A glutamate on an exposed loop was the most distinctive residue of this site on YigI, a medium/long-chain acyl-CoA thioesterase from Hydrogenophaga. Three side chains of the starting nanobody converged on it, beside a stretch of β-sheet that mixed hydrophobic and charged residues. All structures and outcomes here were computed, so every statement about binding is a prediction from a modelled interface.

Target sequence: MRTPSPITLDNPFLEHIGVRLAEWHEGYSEFHLPVRAELLNRQGVLQGGVLSTLLDVACGYAGLYSPPMHEPTHGHTVSLTVNFINKASSGLVVTKGFLVQRTRTLFFARAEAWHEGTLLLASAQGSFKLTGRSR

Starting nanobody, numbered sequentially along the chain: QVQLVESGGGLVQAGGSLRLSCAASGITVSRYATAWYRQDPGKQRALVARIYGWGYKRYDDSVKGRFTISRDNAKNTVHLQMNSLKPEDTAVYYCNAERFATGENYWGQGTQVTVSS

Backbone model:
């Protein structure tokens, strides 16, 4: 269980765009992003690339959870497939990541990005390589 | 058991103010997205204001600048300060607590707000 306090991401890009890690436990991640004007495309709609970033990170975190007192687990995206379903121009994007399955060297995850928790904006699934063992 | 208990509703003249309170038991409100919804007769509940666990706040456009949602973590309560009230604000107001990670979704019994002209 994690308290709802500011969680510093060791990721300058995510911090720059304003992404917050809201919940993180085994097999689950949840990220929040307030939509700002700088994140919109020419049509005033949240950039698909920003949504893809959120989905990628949510998948990765869902498979890489490490309890607070344990060594960090690391990994890299191998593949990510995104369906863009609805649009958003403001408000809060809530992105949920779910671990699907883990093998010795890979894991599979899915994610969903929701506007205000109620309107599905995009969904994704992907495969990831585990790299985070130290010798 | 989880319980959300609203208070602070009542009758007020247009231009006046009310403060709604939602006392929670059985959950820690800072772990939930908590909200105030309103319901008009024959309609679905509509979001008025929400506060997320980390403090981000959202408002329906019709209440921006007039209503303020807040949370007191020590007292485990959520509040809606309603200023510059209009007759159109008349409705039953419900407290809601939702946690996306678990699918938990709790509702209070509602409190009537009536704004007279």
């Amino acid at each position: 269980m994690r308290t709802p306090s500011p969680i510093t991401l060791d990721n300058p890009f995510l911090e720059h765009i304003g992404v917050r890690l809201a919940e993180w436990h085994e097999g689950y991640s949840e990220f929040h992003l307030p939509v700002r004007a700088e994140l919109l495309n020419r049509q005033g709609v949240l950039q698909g690339g920003v949504l893809s970033t959120l989905l990628d990170v949510a998948c990765g975190y869902a498979g890489l959870y490490s309890p607070p007192m344990h060594e960090p687990t690391h990994g890299h995206t191998v593949s990510l497939t995104v369906n863009f379903i609805n649009k958003a121009s403001s408000g809060l994007v809530v992105t949920k990541g779910f671990l699907v399955q883990r093998t010795r060297t890979l894991f599979f995850a899915r994610a969903e990005a929701w506007h205000e928790g109620t309107l599905l904006l995009a969904s994704a699934q992907g495969s990831f390589k585990l790299t985070g063992r130290s010798r | 058991q989880v319980q959300l208990v609203e208070s602070g509703g009542g009758l007020v003249q247009a231009g006046g103010s009310l403060r709604l309170s939602c006392a929670a038991s059985g959950i820690t409100v800072s772990r939930y997205a908590t909200a105030w919804y309103r319901q008009d007769p024959g309609k679905q509940r509509a979001l008025v204001a929400r506060i997320y666990g980390w403090g981000y706040k959202r408002y329906d456009d019709s209440v921006k600048g007039r209503f303020t949602i807040s949370r007191d973590n020590a007292k485990n309560t959520v509040h809606l300060q309603m200023n510059s009230l209009k007759p159109e604000d008349t409705a039953v107001y419900y407290c809601n607590a939702e946690r996306f990670a678990t699918g938990e979704n709790y509702w209070g019994q509602g409190t009537q707000v009536t704004v007279s002209s």

That glutamate, the target's Glu116, formed salt bridges with Arg50 and Arg58 and a hydrogen bond with Tyr52, all in the binder's CDR2. Nearby, the binder's Trp54 and Tyr56 lay against the sheet, as did CDR3 residues 99 to 101.

The first variant, Ser30Asn in CDR1, ranked worse than the starting sequence, which remained the working design. Ser30 had only grazed the target's Pro4, and so marginal a contact did not explain why the variant lacked a reliable pose.

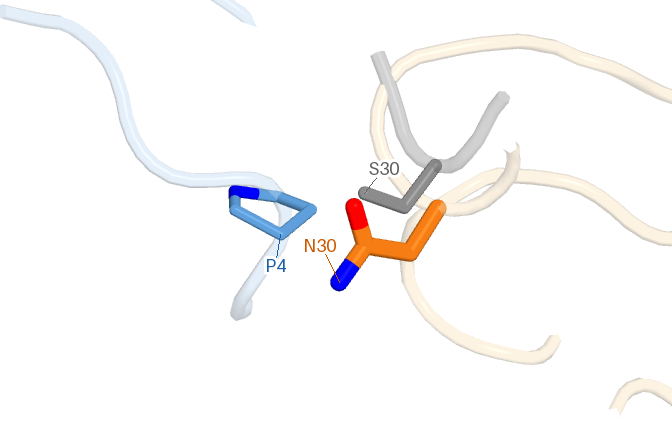
Ser30Asn near the target's Pro4, with the old side chain gray, the new one orange and target residues blue. Only one of the repeated predictions is pictured each time, with dashes for its possible hydrogen bonds; only those that persist from model to model count as bonds in the text.

With Arg31Tyr/Phe100Val, predicted affinity decreased sharply. Arg31 in CDR1 had merely brushed the target's Glu23, whereas Phe100 in CDR3 had rested on Glu30, Val94 and Gly117. Valine would cover less of that surface than a phenyl ring, but the two substitutions could not be separated, and no dependable complex emerged.

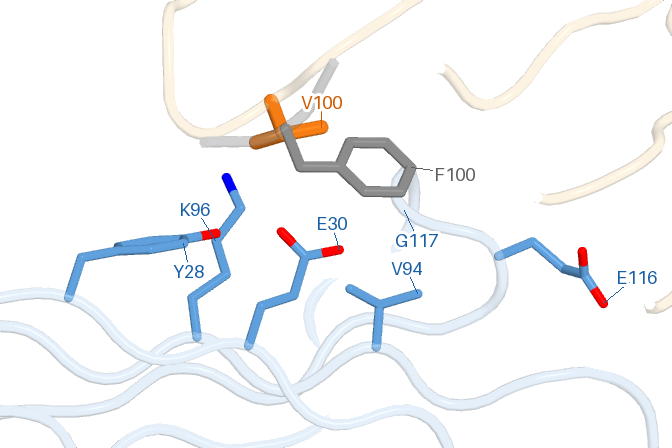
Phe100Val overlaid on the earlier pose, near the target's Glu30, Val94 and Gly117.

The predicted effect of Tyr52Arg was strongly negative. The tyrosine had done two jobs, laying its ring against the target's His32 and Leu92 while hydrogen bonding to Glu116. Arginine can pair with a glutamate, yet the variant found no convincing placement, perhaps because a flexible, charged chain could not reproduce the ring's packing.

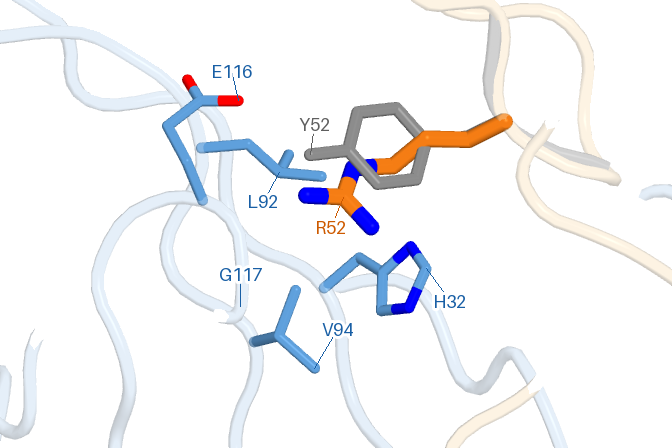
Tyr52Arg overlaid on the earlier pose, near the target's His32, Leu92 and Glu116.

Tyr52Glu, with the opposite charge, also ranked far worse. It removed the same ring and would have put a carboxylate near the target's Glu116, although the pose was too uncertain to confirm this. Poor results with both charges suggested a need for tyrosine's particular shape and hydroxyl.

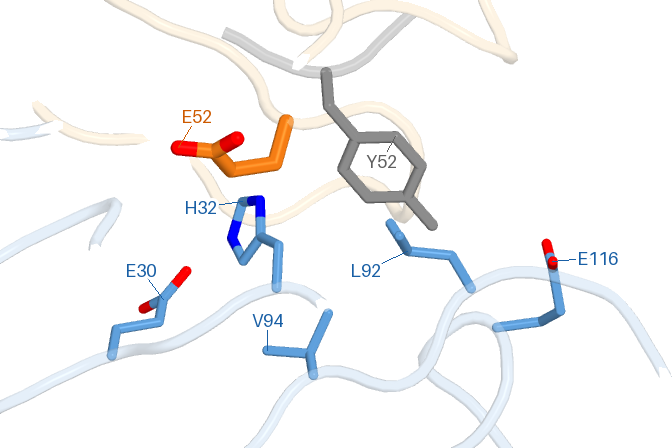
Tyr52Glu with the target's His32, Leu92 and Glu116.

The modelled interface deteriorated severely with Arg99Ile, which had no trustworthy pose. Arg99 in CDR3 had formed a salt bridge with the target's Glu23. Isoleucine has neither the charge nor the reach for that pairing, which probably accounted for the loss.

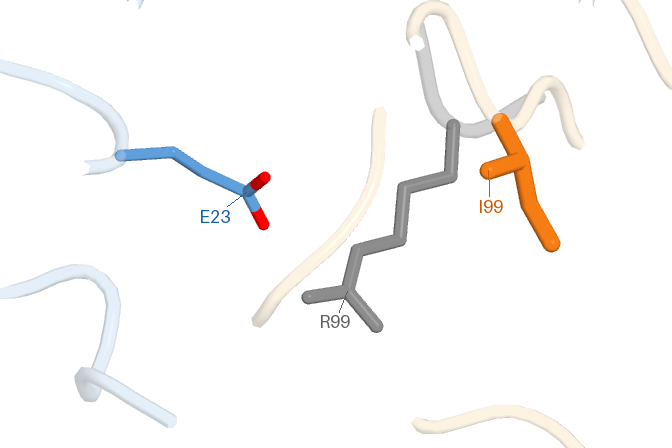
Arg99Ile overlaid on the earlier pose, beside the target's Glu23.

Gly53Glu/Tyr56Ser was expected to be a much weaker binder. Gly53 had made no lasting contact, while Tyr56 had covered the target's Pro34 and Leu92, a nonpolar patch well suited to an aromatic ring. Either the new charge or the missing ring could have left the docking uncertain.

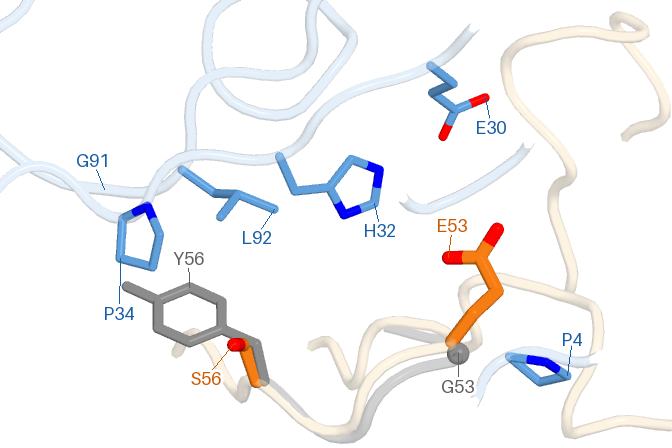
Gly53Glu/Tyr56Ser overlaid on the earlier pose, near the target's His32, Pro34 and Leu92.

On its own, Gly53Asp decreased predicted affinity, though less severely, and gave no well-defined complex. There was no steady contact to lose. CDR2 may have needed glycine's backbone freedom, or an acid may have been unwelcome opposite a site already rich in glutamates.

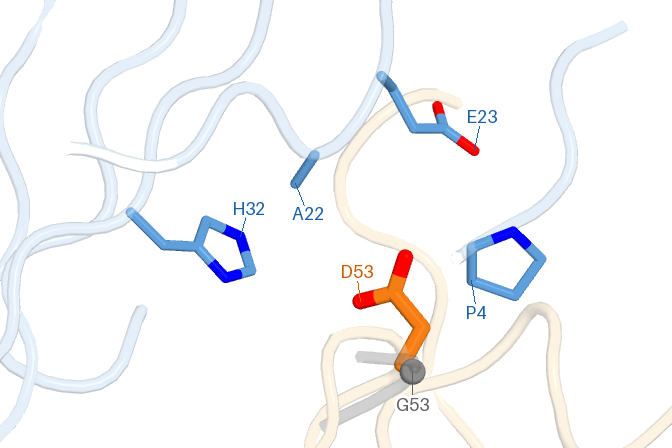
Gly53Asp overlaid on the earlier pose, near the target's Glu23 and His32.

Ser30Gly ranked worse, again without a secure pose. Removing the side chain had thus done no better than enlarging it to asparagine. The faint touch on the target's Pro4 explained neither result, and serine may instead have helped to shape CDR1.

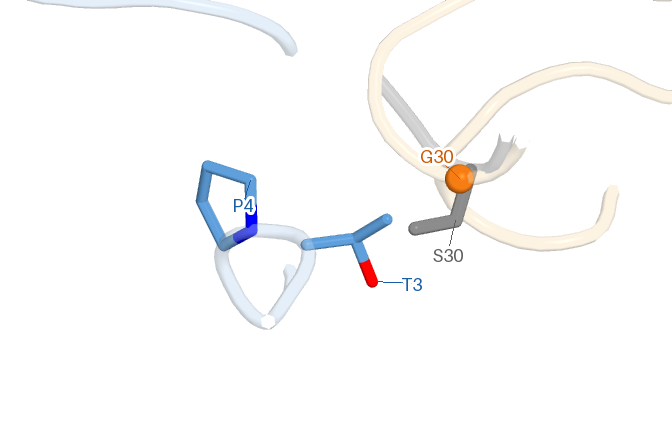
Ser30Gly beside the target's Thr3 and Pro4.

For Tyr52Asp/Phe100Tyr, the predicted effect was heavily negative, and the binder could not be placed with confidence. Aspartate gave up the ring that had met the target's His32 and Leu92, while tyrosine added a hydroxyl to the ring on Val94. Given the earlier results at position 52, this pair said little about position 100.

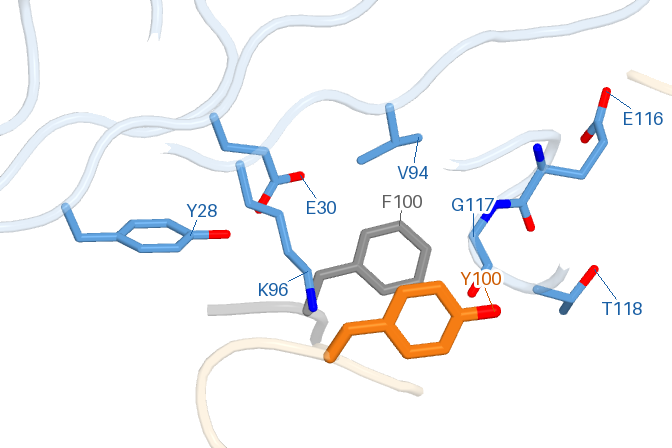
Phe100Tyr overlaid on the earlier pose, near the target's Glu30, Val94 and Gly117.

Tyr56Arg caused a steep fall in predicted affinity and left the pose unresolved. The target's Pro34 and Leu92 offered hydrocarbon surface with no charge to complement an arginine, so the tyrosine ring was probably the better match.

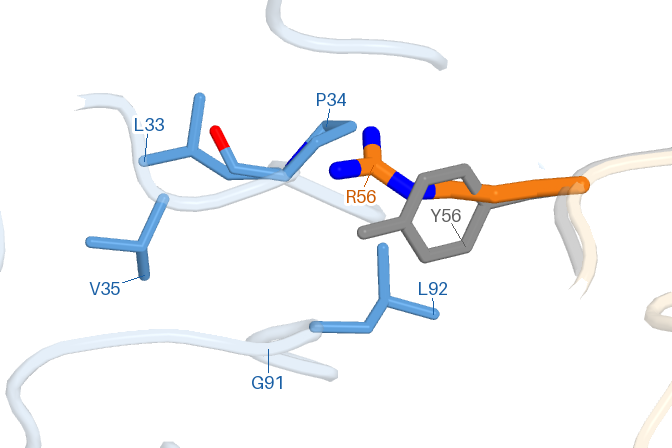
Tyr56Arg overlaid on the earlier pose, near the target's Pro34 and Leu92.

Trp54Val/Ala101Met ranked far worse. Trp54 had spanned the target's Arg20, His32 and Pro34 and hydrogen bonded to His32, which valine would be too small and nonpolar to imitate. Methionine also added bulk where Ala101 had sat against the target's Tyr28. Without a credible pose or separate variants, neither substitution could be singled out.

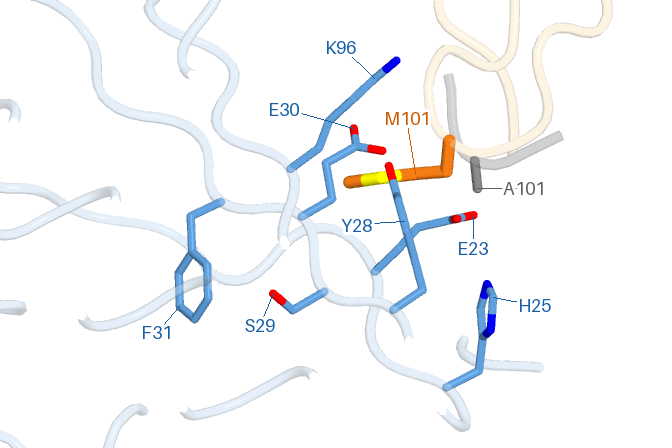
Ala101Met overlaid on the earlier pose, near the target's Glu23, Tyr28 and Glu30.

With Ala101Ser/Gly103Asn in CDR3, the modelled interface improved, and this variant became the working design. Ser101 kept alanine's packing on the target's Tyr28 and added a hydrogen bond to Glu23. Asn103 lightly touched the target's Lys96, where glycine had made no regular contact. Both small polar side chains seemed suited to this charged surface, though their individual contributions were unknown.

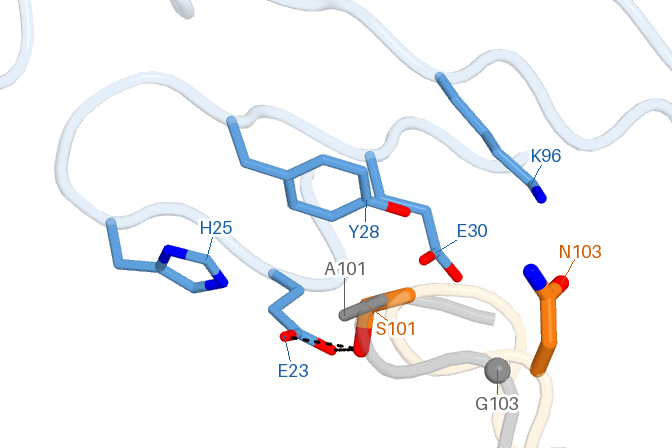
Ala101Ser/Gly103Asn with the target's Glu23, Tyr28 and Lys96.

Added to that design, Phe100Tyr was expected to be a far weaker binder. Phe100 had packed against the target's Glu30, Val94 and Gly117, with its backbone now hydrogen bonded to Lys96. One extra hydroxyl was enough to make the pose unreliable, suggesting a close fit with little room for a polar tip.

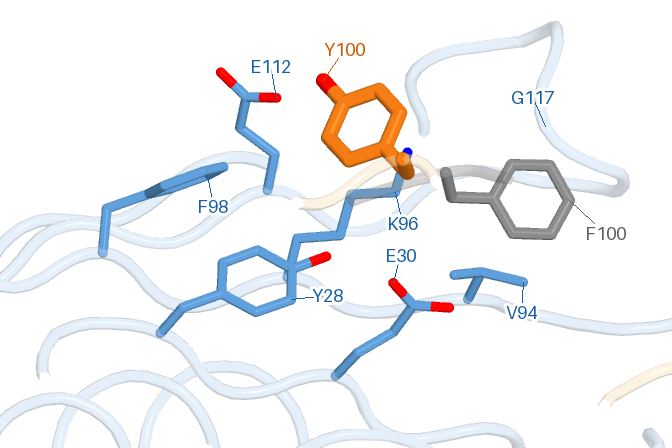
Phe100Tyr with the target's Glu30, Val94, Lys96 and Gly117.

Glu98Val increased predicted affinity greatly and was carried forward in the working design. Neither glutamate nor valine at this CDR3 position touched the target consistently, but the binder's Asn103 gained a hydrogen bond to the target's Lys96. The benefit was presumably indirect: valine may have steadied the base of the loop, or losing a negative charge may have eased the approach to an acidic site.

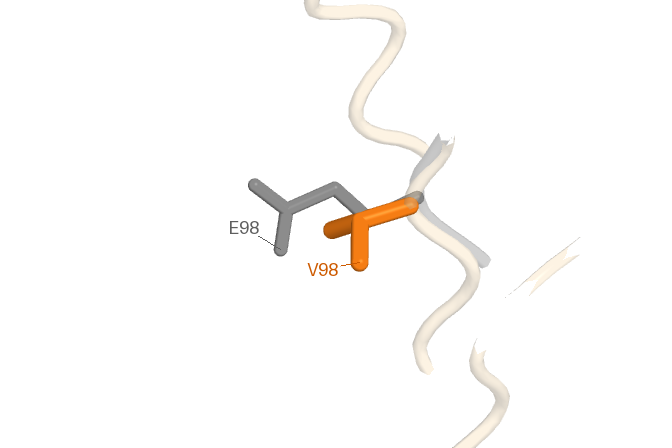
Glu98Val, with no target residue close enough to be drawn.

The predicted effect of Trp54Gln/Phe100His was strongly negative, with no settled pose. Glutamine could still form hydrogen bonds but lacked the broad indole face that had covered the target's Arg20, His32 and Pro34. Histidine offered Val94 a smaller, more polar ring. Either change could have been responsible.

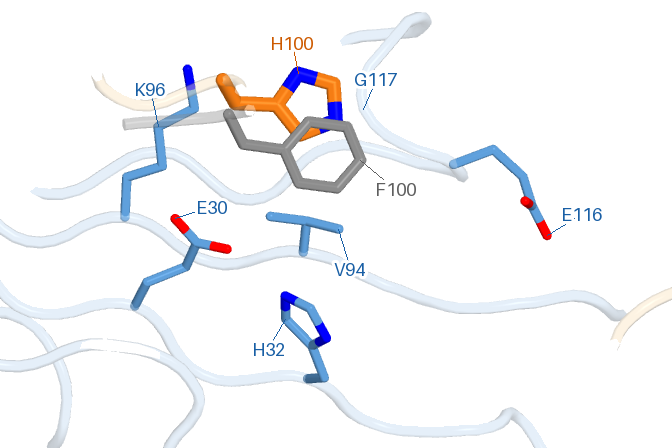
Phe100His overlaid on the earlier pose, near the target's Glu30, Val94 and Lys96.

Gly55Ser in CDR2 ranked worse and was not kept. Neither residue made a persistent contact with the target, so contacts gave no explanation. Glycine may have allowed the turn that positioned the binder's Trp54 and Tyr56.

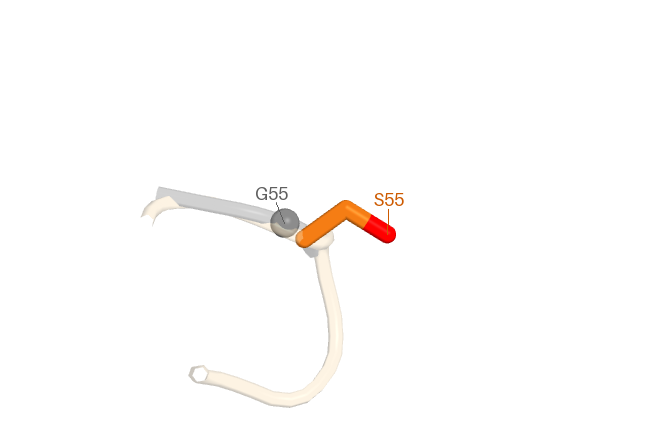
Gly55Ser, with no target residue close enough to be drawn.

The best design overall was Glu98Val/Ala101Ser/Gly103Asn, which ranked far better than the start and had a confidently modelled interface.

Final sequence: QVQLVESGGGLVQAGGSLRLSCAASGITVSRYATAWYRQDPGKQRALVARIYGWGYKRYDDSVKGRFTISRDNAKNTVHLQMNSLKPEDTAVYYCNAVRFSTNENYWGQGTQVTVSS

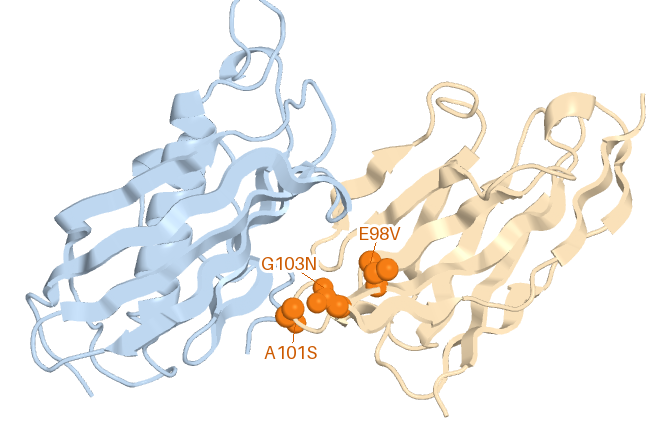
The final complex, with the target pale blue, the binder pale orange and the substituted side chains as orange spheres.

For this target, the predictions favored aromatic packing on the sheet together with polar partners for its charged residues. In CDR2, that meant Tyr52 on the target's Leu92 and Glu116, Tyr56 on Pro34 and Leu92, and Trp54 across Arg20, His32 and Pro34, although tryptophan was never replaced alone. The binder's Arg50 and Arg58 paired with Glu116 in both the starting and final models and were never varied. In CDR3, the models preferred Arg99 opposite the target's Glu23, an unadorned phenyl ring at 100 over Val94, and small polar side chains at 101 and 103 for Glu23 and Lys96. Behind them, valine at 98 was much better than glutamate.

The predictions argued against charged residues at binder positions 52 and 56, loss of the arginine at 99, and a hydroxyl on the ring at 100. They also favored keeping Ser30, Gly53 and Gly55, where substitution was costly despite little or no contact with the target.